# Nanobody Variants Against a Ribosomal Protein Acetyltransferase

The target was [ribosomal protein bS18]-alanine N-acetyltransferase from Aquificota.

Target sequence: MIKVREMEKEDIPEVFRINKENFTTDAWTMEGFEREFKLHYSVRFVAEVEGKLVGYCILWLIEDCAHVMTFAIDRAYWGRGIGKEFLREVLNRLKGKVKKVQLDVRKSNLRAIRLYQALNFYIVGERRHYYSDGENAIQMEYSFDSP

Starting nanobody, numbered sequentially rather than by an antibody scheme: QVQLVESGGGLVQPGGSLRLSCVASGFTSYPELITYMGWFRQAPGKEREGLSRIETSGSGTTSYSDSVKGRFTISRDNAKNTVYLQMNSLKPEDTAVYYCARELIGPGGRKLIEYWGQGTQVTVSS

The predicted pose of the binder on its target:
Amino acid sequence: MIKVREMEKEDIPEVFRINKENFTTDAWTMEGFEREFKLHYSVRFVAEVEGKLVGYCILWLIEDCAHVMTFAIDRAYWGRGIGKEFLREVLNRLKGKVKKVQLDVRKSNLRAIRLYQALNFYIVGERRHYYSDGENAIQMEYSFDSP
Amino acid sequence: QVQLVESGGGLVQPGGSLRLSCVASGFTSYPELITYMGWFRQAPGKEREGLSRIETSGSGTTSYSDSVKGRFTISRDNAKNTVYLQMNSLKPEDTAVYYCARELIGPGGRKLIEYWGQGTQVTVSS
Repeated sequence: MIKVREMEKEDIPEVFRINKENFTTDAWTMEGFEREFKLHYSVRFVAEVEGKLVGYCILWLIEDCAHVMTFAIDRAYWGRGIGKEFLREVLNRLKGKVKKVQLDVRKSNLRAIRLYQALNFYIVGERRHYYSDGENAIQMEYSFDSP
Repeated sequence: QVQLVESGGGLVQPGGSLRLSCVASGFTSYPELITYMGWFRQAPGKEREGLSRIETSGSGTTSYSDSVKGRFTISRDNAKNTVYLQMNSLKPEDTAVYYCARELIGPGGRKLIEYWGQGTQVTVSS
């Protein structure tokens, strides 16, 4: 059973480790995570399993849309449905606060794309050469309901 | 709620001029984000075309498409939350609905959100 809670500053070292292990050219710096706590539009969650931090999600709430800025699950915990359960709970907590949630994902990251589609995200576009190594991003969107 | 309201469209003869205005209201400040406002157009049966944009959050940097460079000038009045498009030497090919847009840009050039006005018709005809 996973527990979802707000990220605390003390979580940053473990969040940074998970980020660094999951991303290459687009990994965040420690300072990048620290800066999020100063942004009024930043919302930050962590997922725990039996008291161990196993994932994080940072979003920016801009007007009526939440943007997933970075999201990852500890690789040691992949294949257990944790990512899906975590993101579903994040969506539940955003209901009534925004009308939609958007994200970008590497075109080659079929595992993540399938996870998002299973949560009713739809592909809405593609950004050419979005990542620093030149890969395109697939833009995906979840809508809570029509306005 | 964010609103973008265009004005200044109409009928003009070839070679003439028009000045479009776009007033933005209801937006929230996002101090870490870059904000652009710009002009787009769409002629019947064609895709929407970007014409010009100006940074409203800082430097006032402008850019223009090749199709309008030298004929159109974008400018801003941040005190009034307004951008203008001065259109000179108008041609029948400039006939379109002209839209104002506002974009918020995050790290890495990521477009976080965009707003569109309802559009104003510009018709260039003898």

All structures and changes in binding were computed, not measured.

## Round 1: Y30->V/L104->W

The pair Y30->V/L104->W ranked lower than the start, which remained the running best. In CDR1, Y30 had packed against target H40, Y41, I62 and E63 and hydrogen-bonded to E63, while L104 in CDR3 only grazed target I62. The variant could not be placed reliably. Valine lacks tyrosine's reach and hydroxyl, although the bulky tryptophan may also have interfered.

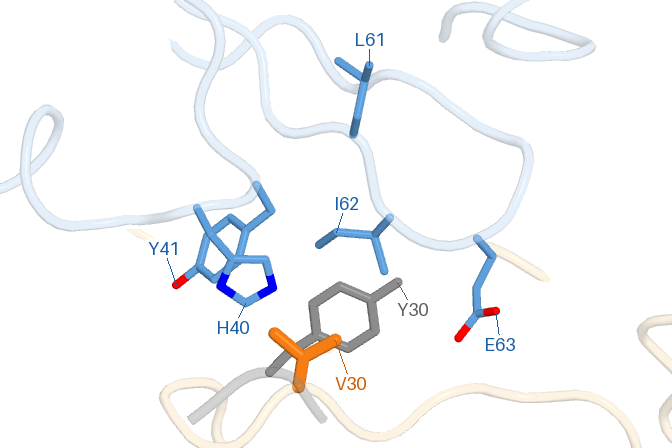
Y30->V near target H40, Y41, I62 and E63, with the old side chain gray, the new one orange and target residues blue. Throughout, dashed lines are the polar contacts of just the one model drawn; the description keeps to bonds found in a majority of the models.

## Round 2: L33->V

L33->V outperformed the start in silico and became the running best. This CDR1 leucine had rested on target W60, whereas valine met both W60 and Y41. The compact, branched side chain perhaps settled more easily against these aromatic rings, outweighing the loss of a salt bridge between binder E32 and target R35.

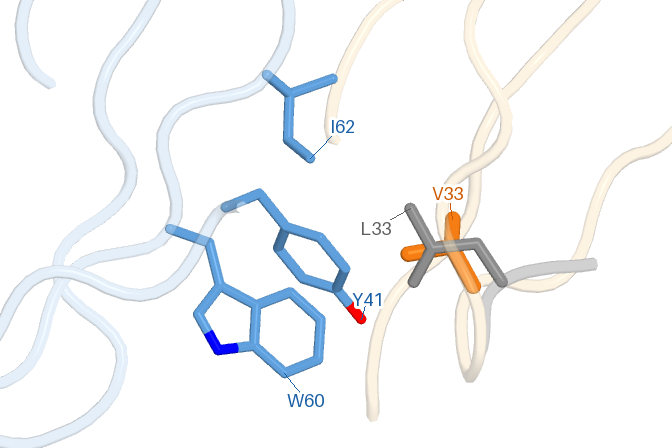
L33->V beside target Y41, W60 and I62.

## Round 3: Y30->H/G108->S

Y30->H/G108->S was predicted to be highly damaging. Y30 had supplied packing and hydrogen bonds to the target, while G108 in CDR3 merely brushed target Y130. No dependable complex emerged. Histidine is aromatic but shorter than tyrosine and may not have reproduced its contacts, though serine could have shared the blame.

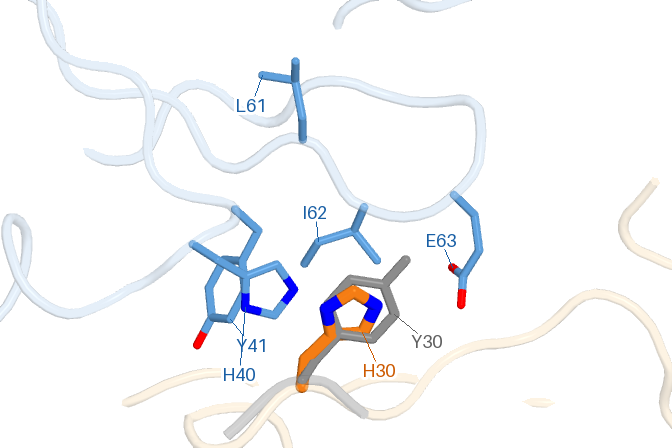
Y30->H among target H40, Y41, I62 and E63.

## Round 4: G108->V/K111->Q

With G108->V/K111->Q in CDR3, the design ranked worse. Valine turned a glancing contact with target Y130 into packing, and glutamine kept the backbone hydrogen bond that K111 had made to target R127. These contacts did not explain the decline.

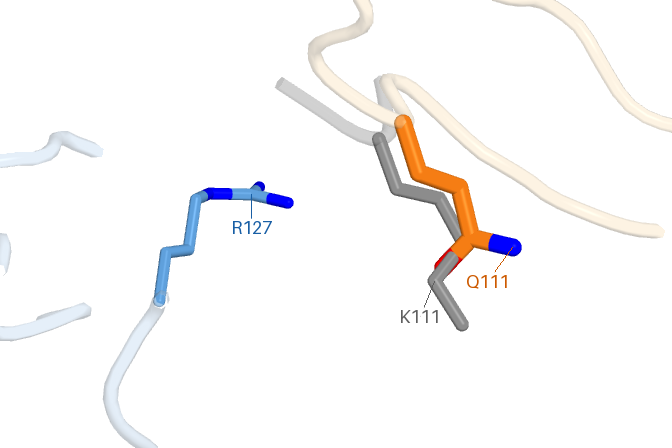
K111->Q next to target R127.

## Round 5: K111->G/L112->I

The K111->G/L112->I variant was predicted to bind more tightly, and both replacements were carried forward. Glycine gave up the backbone hydrogen bond to target R127. Isoleucine lost leucine's backbone bond to target H67 but extended its packing from W60 and H67 to I62 and M69.

The binder also shifted. Its Y30 gained packing on target L39 and hydrogen bonds to H40, while leaving I62 and the E63 backbone, and its S29 lost a bond to target H40. A more flexible loop may have allowed a better hydrophobic fit, but neither replacement could be credited alone.

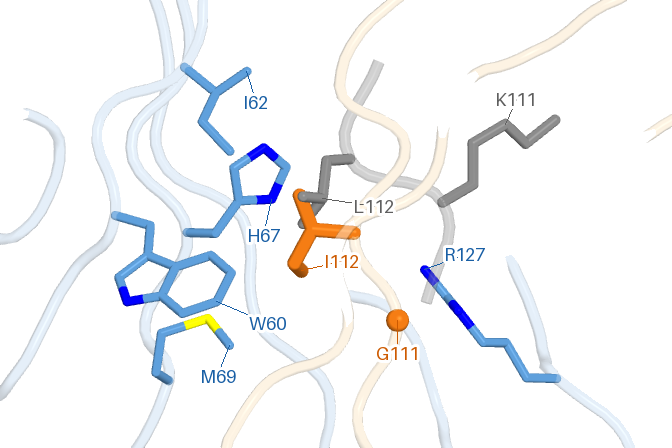
K111->G/L112->I with target W60, I62, H67, M69 and R127.

## Round 6: V33->M/R110->M

V33->M/R110->M ranked far below the new running best. In CDR3, R110 had formed a salt bridge with target D104, hydrogen-bonded to the V68 backbone and packed against M69, L103 and Y130. The variant docked differently: M110 lay against target W28, W60 and M69, and binder residue 33 exchanged target L39 for Y41 and W60. Losing the charge that paired with D104 plausibly removed an anchor, although this was not tested separately.

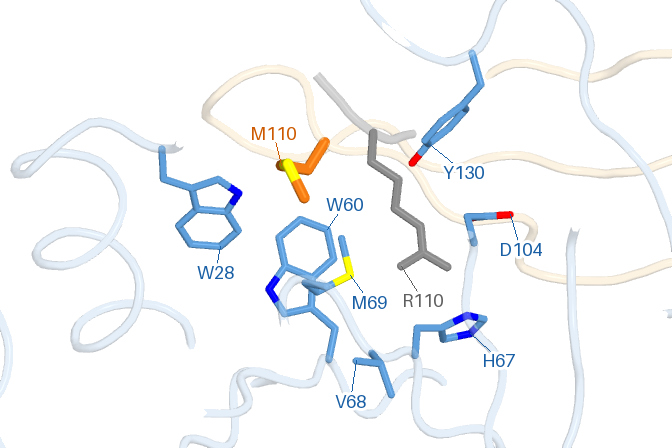
R110->M amid target W28, W60, V68, M69, D104 and Y130.

## Round 7: E32->G/I105->S

E32->G/I105->S underperformed badly in silico. Binder E32 had packed against target R35, bonded to it through the backbone and formed a salt bridge with K38 in the same helical region. I105 in CDR3 had only skimmed target W60. The variant's placement was uncertain, but removing an acid from beside basic residues probably cost attraction, and serine may have unsettled CDR3.

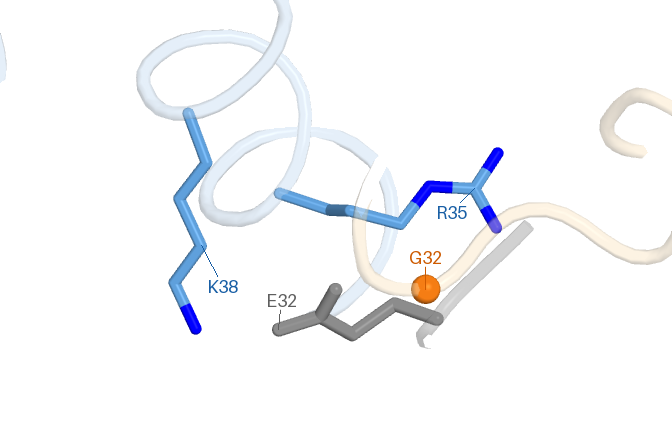
E32->G laid onto the earlier design's pose, near target R35 and K38.

## Round 8: P107->K/R110->H

Much weaker binding was predicted for P107->K/R110->H. P107 in CDR3 had nestled against target W28, G32 and R35, while R110 paired with target D104. The new contacts could not be assigned. Lysine may have been crowded or repelled near R35, and the short, mostly neutral histidine would be a poor partner for D104.

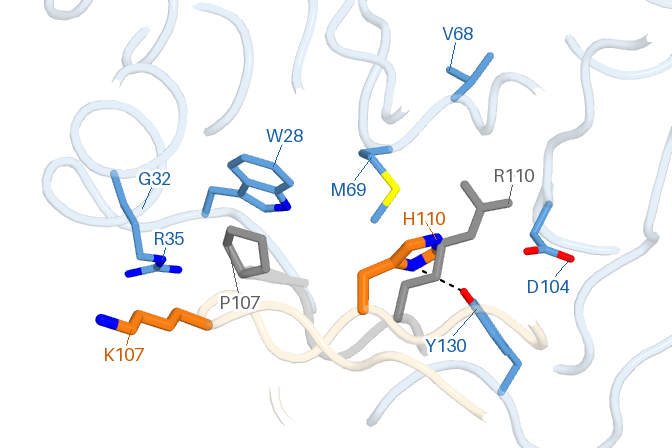
P107->K/R110->H with target W28, G32, R35, M69 and D104.

## Round 9: L104->M/G106->Y

The CDR3 pair L104->M/G106->Y ranked far worse. Binder L104 had by now been packing on target Y41 and W60, and G106 lay just within reach of target R35, W60 and M69. No trustworthy arrangement was found. There may have been no room for a ring at 106, though methionine's effect was not separated.

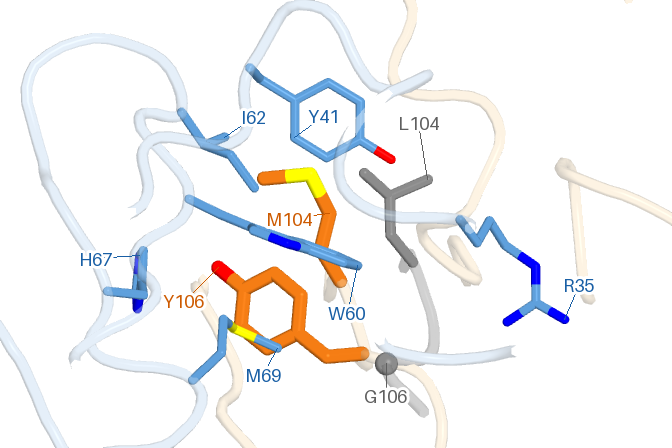
L104->M/G106->Y near target R35, Y41, W60 and M69.

## Round 10: R110->Y/I112->L

R110->Y/I112->L was predicted to be severely damaging. R110 had engaged target D104, and I112 had covered target W60, I62, H67 and M69; the variant had no well-defined binding mode. Tyrosine lacks the charge for a salt bridge and leucine branches differently from isoleucine, so either could have contributed.

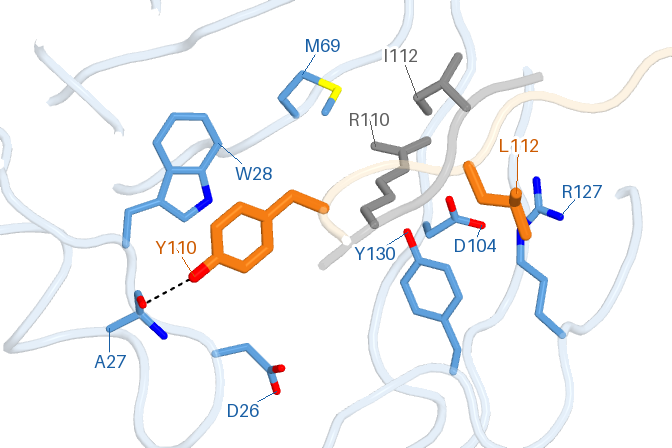
R110->Y/I112->L with target W28, M69, D104, R127 and Y130.

## Round 11: G108->K

On its own, G108->K ranked lower. Glycine had lightly touched target D26 and W28, whereas lysine packed on D26 and A27 without forming a salt bridge. Elsewhere, binder Y30 lost its packing on target L39 and its hydrogen bonds to H40. New contacts with target I62 and Y41 apparently did not compensate, suggesting that a side chain at 108 could disturb the fit of CDR1.

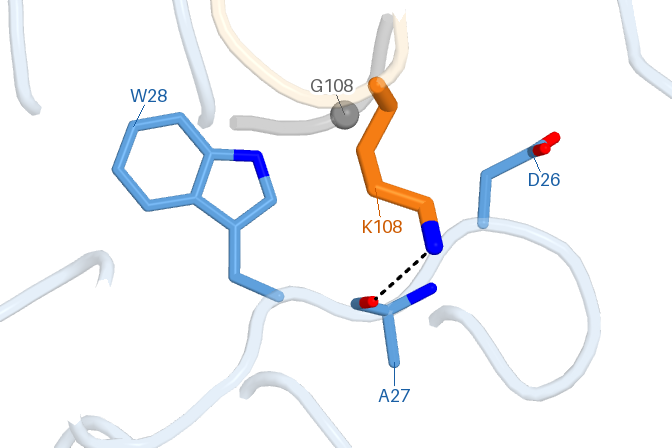
G108->K beside target D26, A27 and W28.

## Round 12: V33->I/G108->M

The design carrying V33->I/G108->M greatly underperformed in silico. Binder residue 33 moved from target L39 to Y41 and W60, and methionine pressed against target D26 and W28, which glycine had scarcely reached. Binder Y30 lost its hydrogen bond to the target H40 backbone, and binder E32 its backbone bond to target R35. Extra bulk at either position may have pushed the loops out of register.

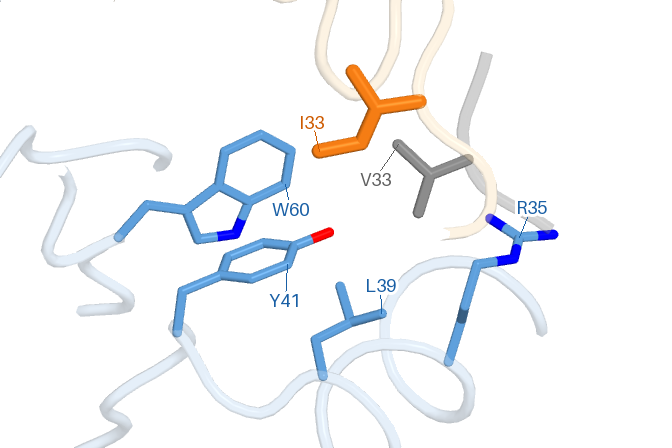
V33->I among target R35, L39, Y41 and W60.

## Round 13: G106->F/G108->N

G106->F/G108->N ranked much lower, leaving the round 5 design as the running best. Both glycines had made only marginal contact with the target, and the variant could not be positioned with confidence. Glycine permits close approach and unusual backbone angles, either of which this loop may have needed.

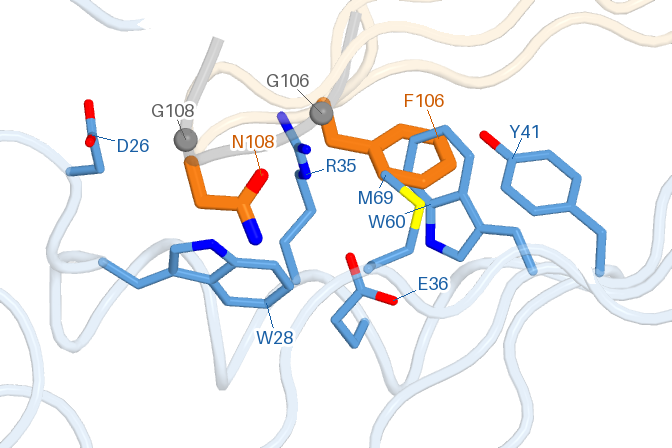
G106->F/G108->N laid onto the earlier design's pose, near target D26, W28, R35, W60 and M69.

## Round 14: P107->A/R110->K

P107->A/R110->K was predicted to be advantageous and gave the new running best. Alanine kept proline's packing on target W28 and G32, though not on R35. Lysine retained the salt bridge to target D104 and packing on M69 and Y130, but lost the V68 and L103 contacts and sat near the like-charged target R127.

These contacts did not account for the gain. Unlike round 8, however, this pair kept 107 small and 110 positive, and removing proline may have let the loop relax.

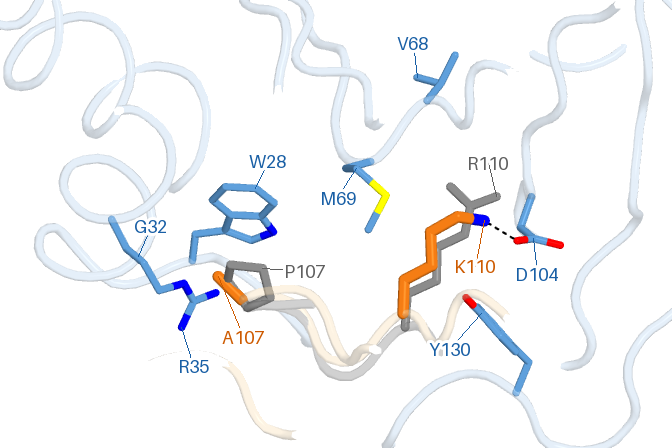
P107->A/R110->K with target W28, G32, R35, M69, D104 and Y130.

## Round 15: I112->L

The single replacement I112->L ranked far worse and was not kept. Isoleucine had packed on W60, H67 and M69 in the target's strands, while the leucine variant yielded no reliable complex. Because the two are isomers, shape was the likely cause. Leucine had reached this surface in the earliest designs, so the preference probably depended on the remodelled loop around it.

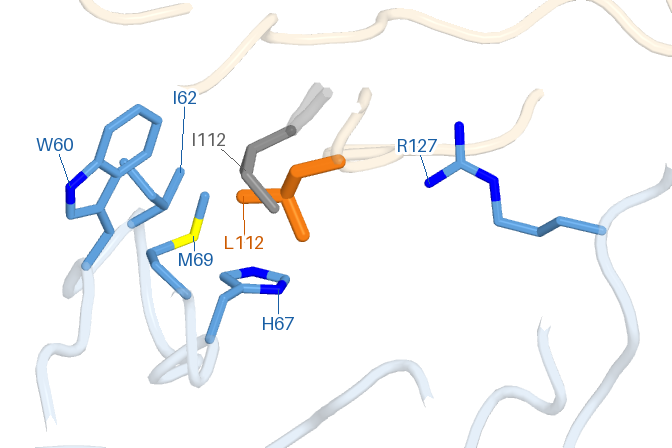
I112->L near target W60, I62, H67 and M69.

## What the predictions favor

The best design overall came from round 14. It carried L33->V/P107->A/R110->K/K111->G/L112->I, gave a confidently modelled interface and ranked far higher than the start.

Final sequence: QVQLVESGGGLVQPGGSLRLSCVASGFTSYPEVITYMGWFRQAPGKEREGLSRIETSGSGTTSYSDSVKGRFTISRDNAKNTVYLQMNSLKPEDTAVYYCARELIGAGGKGIIEYWGQGTQVTVSS

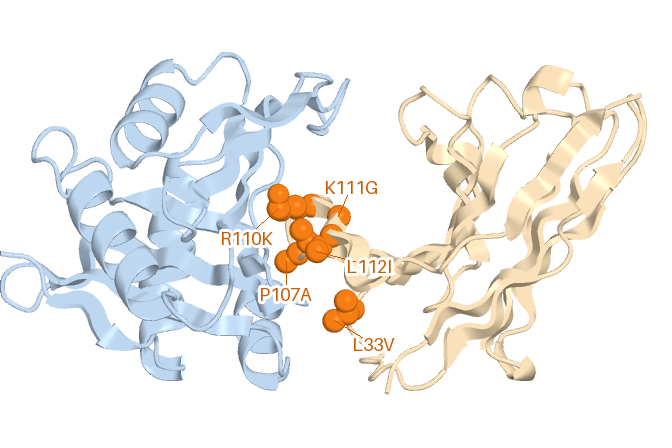
The final complex, with the target pale blue, the binder pale orange and side chains that differ from the start as orange spheres.

In CDR1, the predictions favor tyrosine at 30 to pack on target L39, H40 and Y41 and hydrogen-bond to H40, an acid at 32 facing target R35 and K38, and a compact valine at 33.

In CDR3, they favor leucine at 104 against target Y41 and W60, a small residue at 107 against target W28 and G32, and a long, positive side chain at 110 to reach target D104. Isoleucine at 112, preceded by glycine, suits the target surface formed by W60, H67 and M69.

They disfavor replacing the glycines at 106 and 108, enlarging 33, removing the charge at 32 or 110, and restoring leucine at 112. Only positions 33, 108 and 112 were changed singly, so the other preferences are inferences from paired replacements.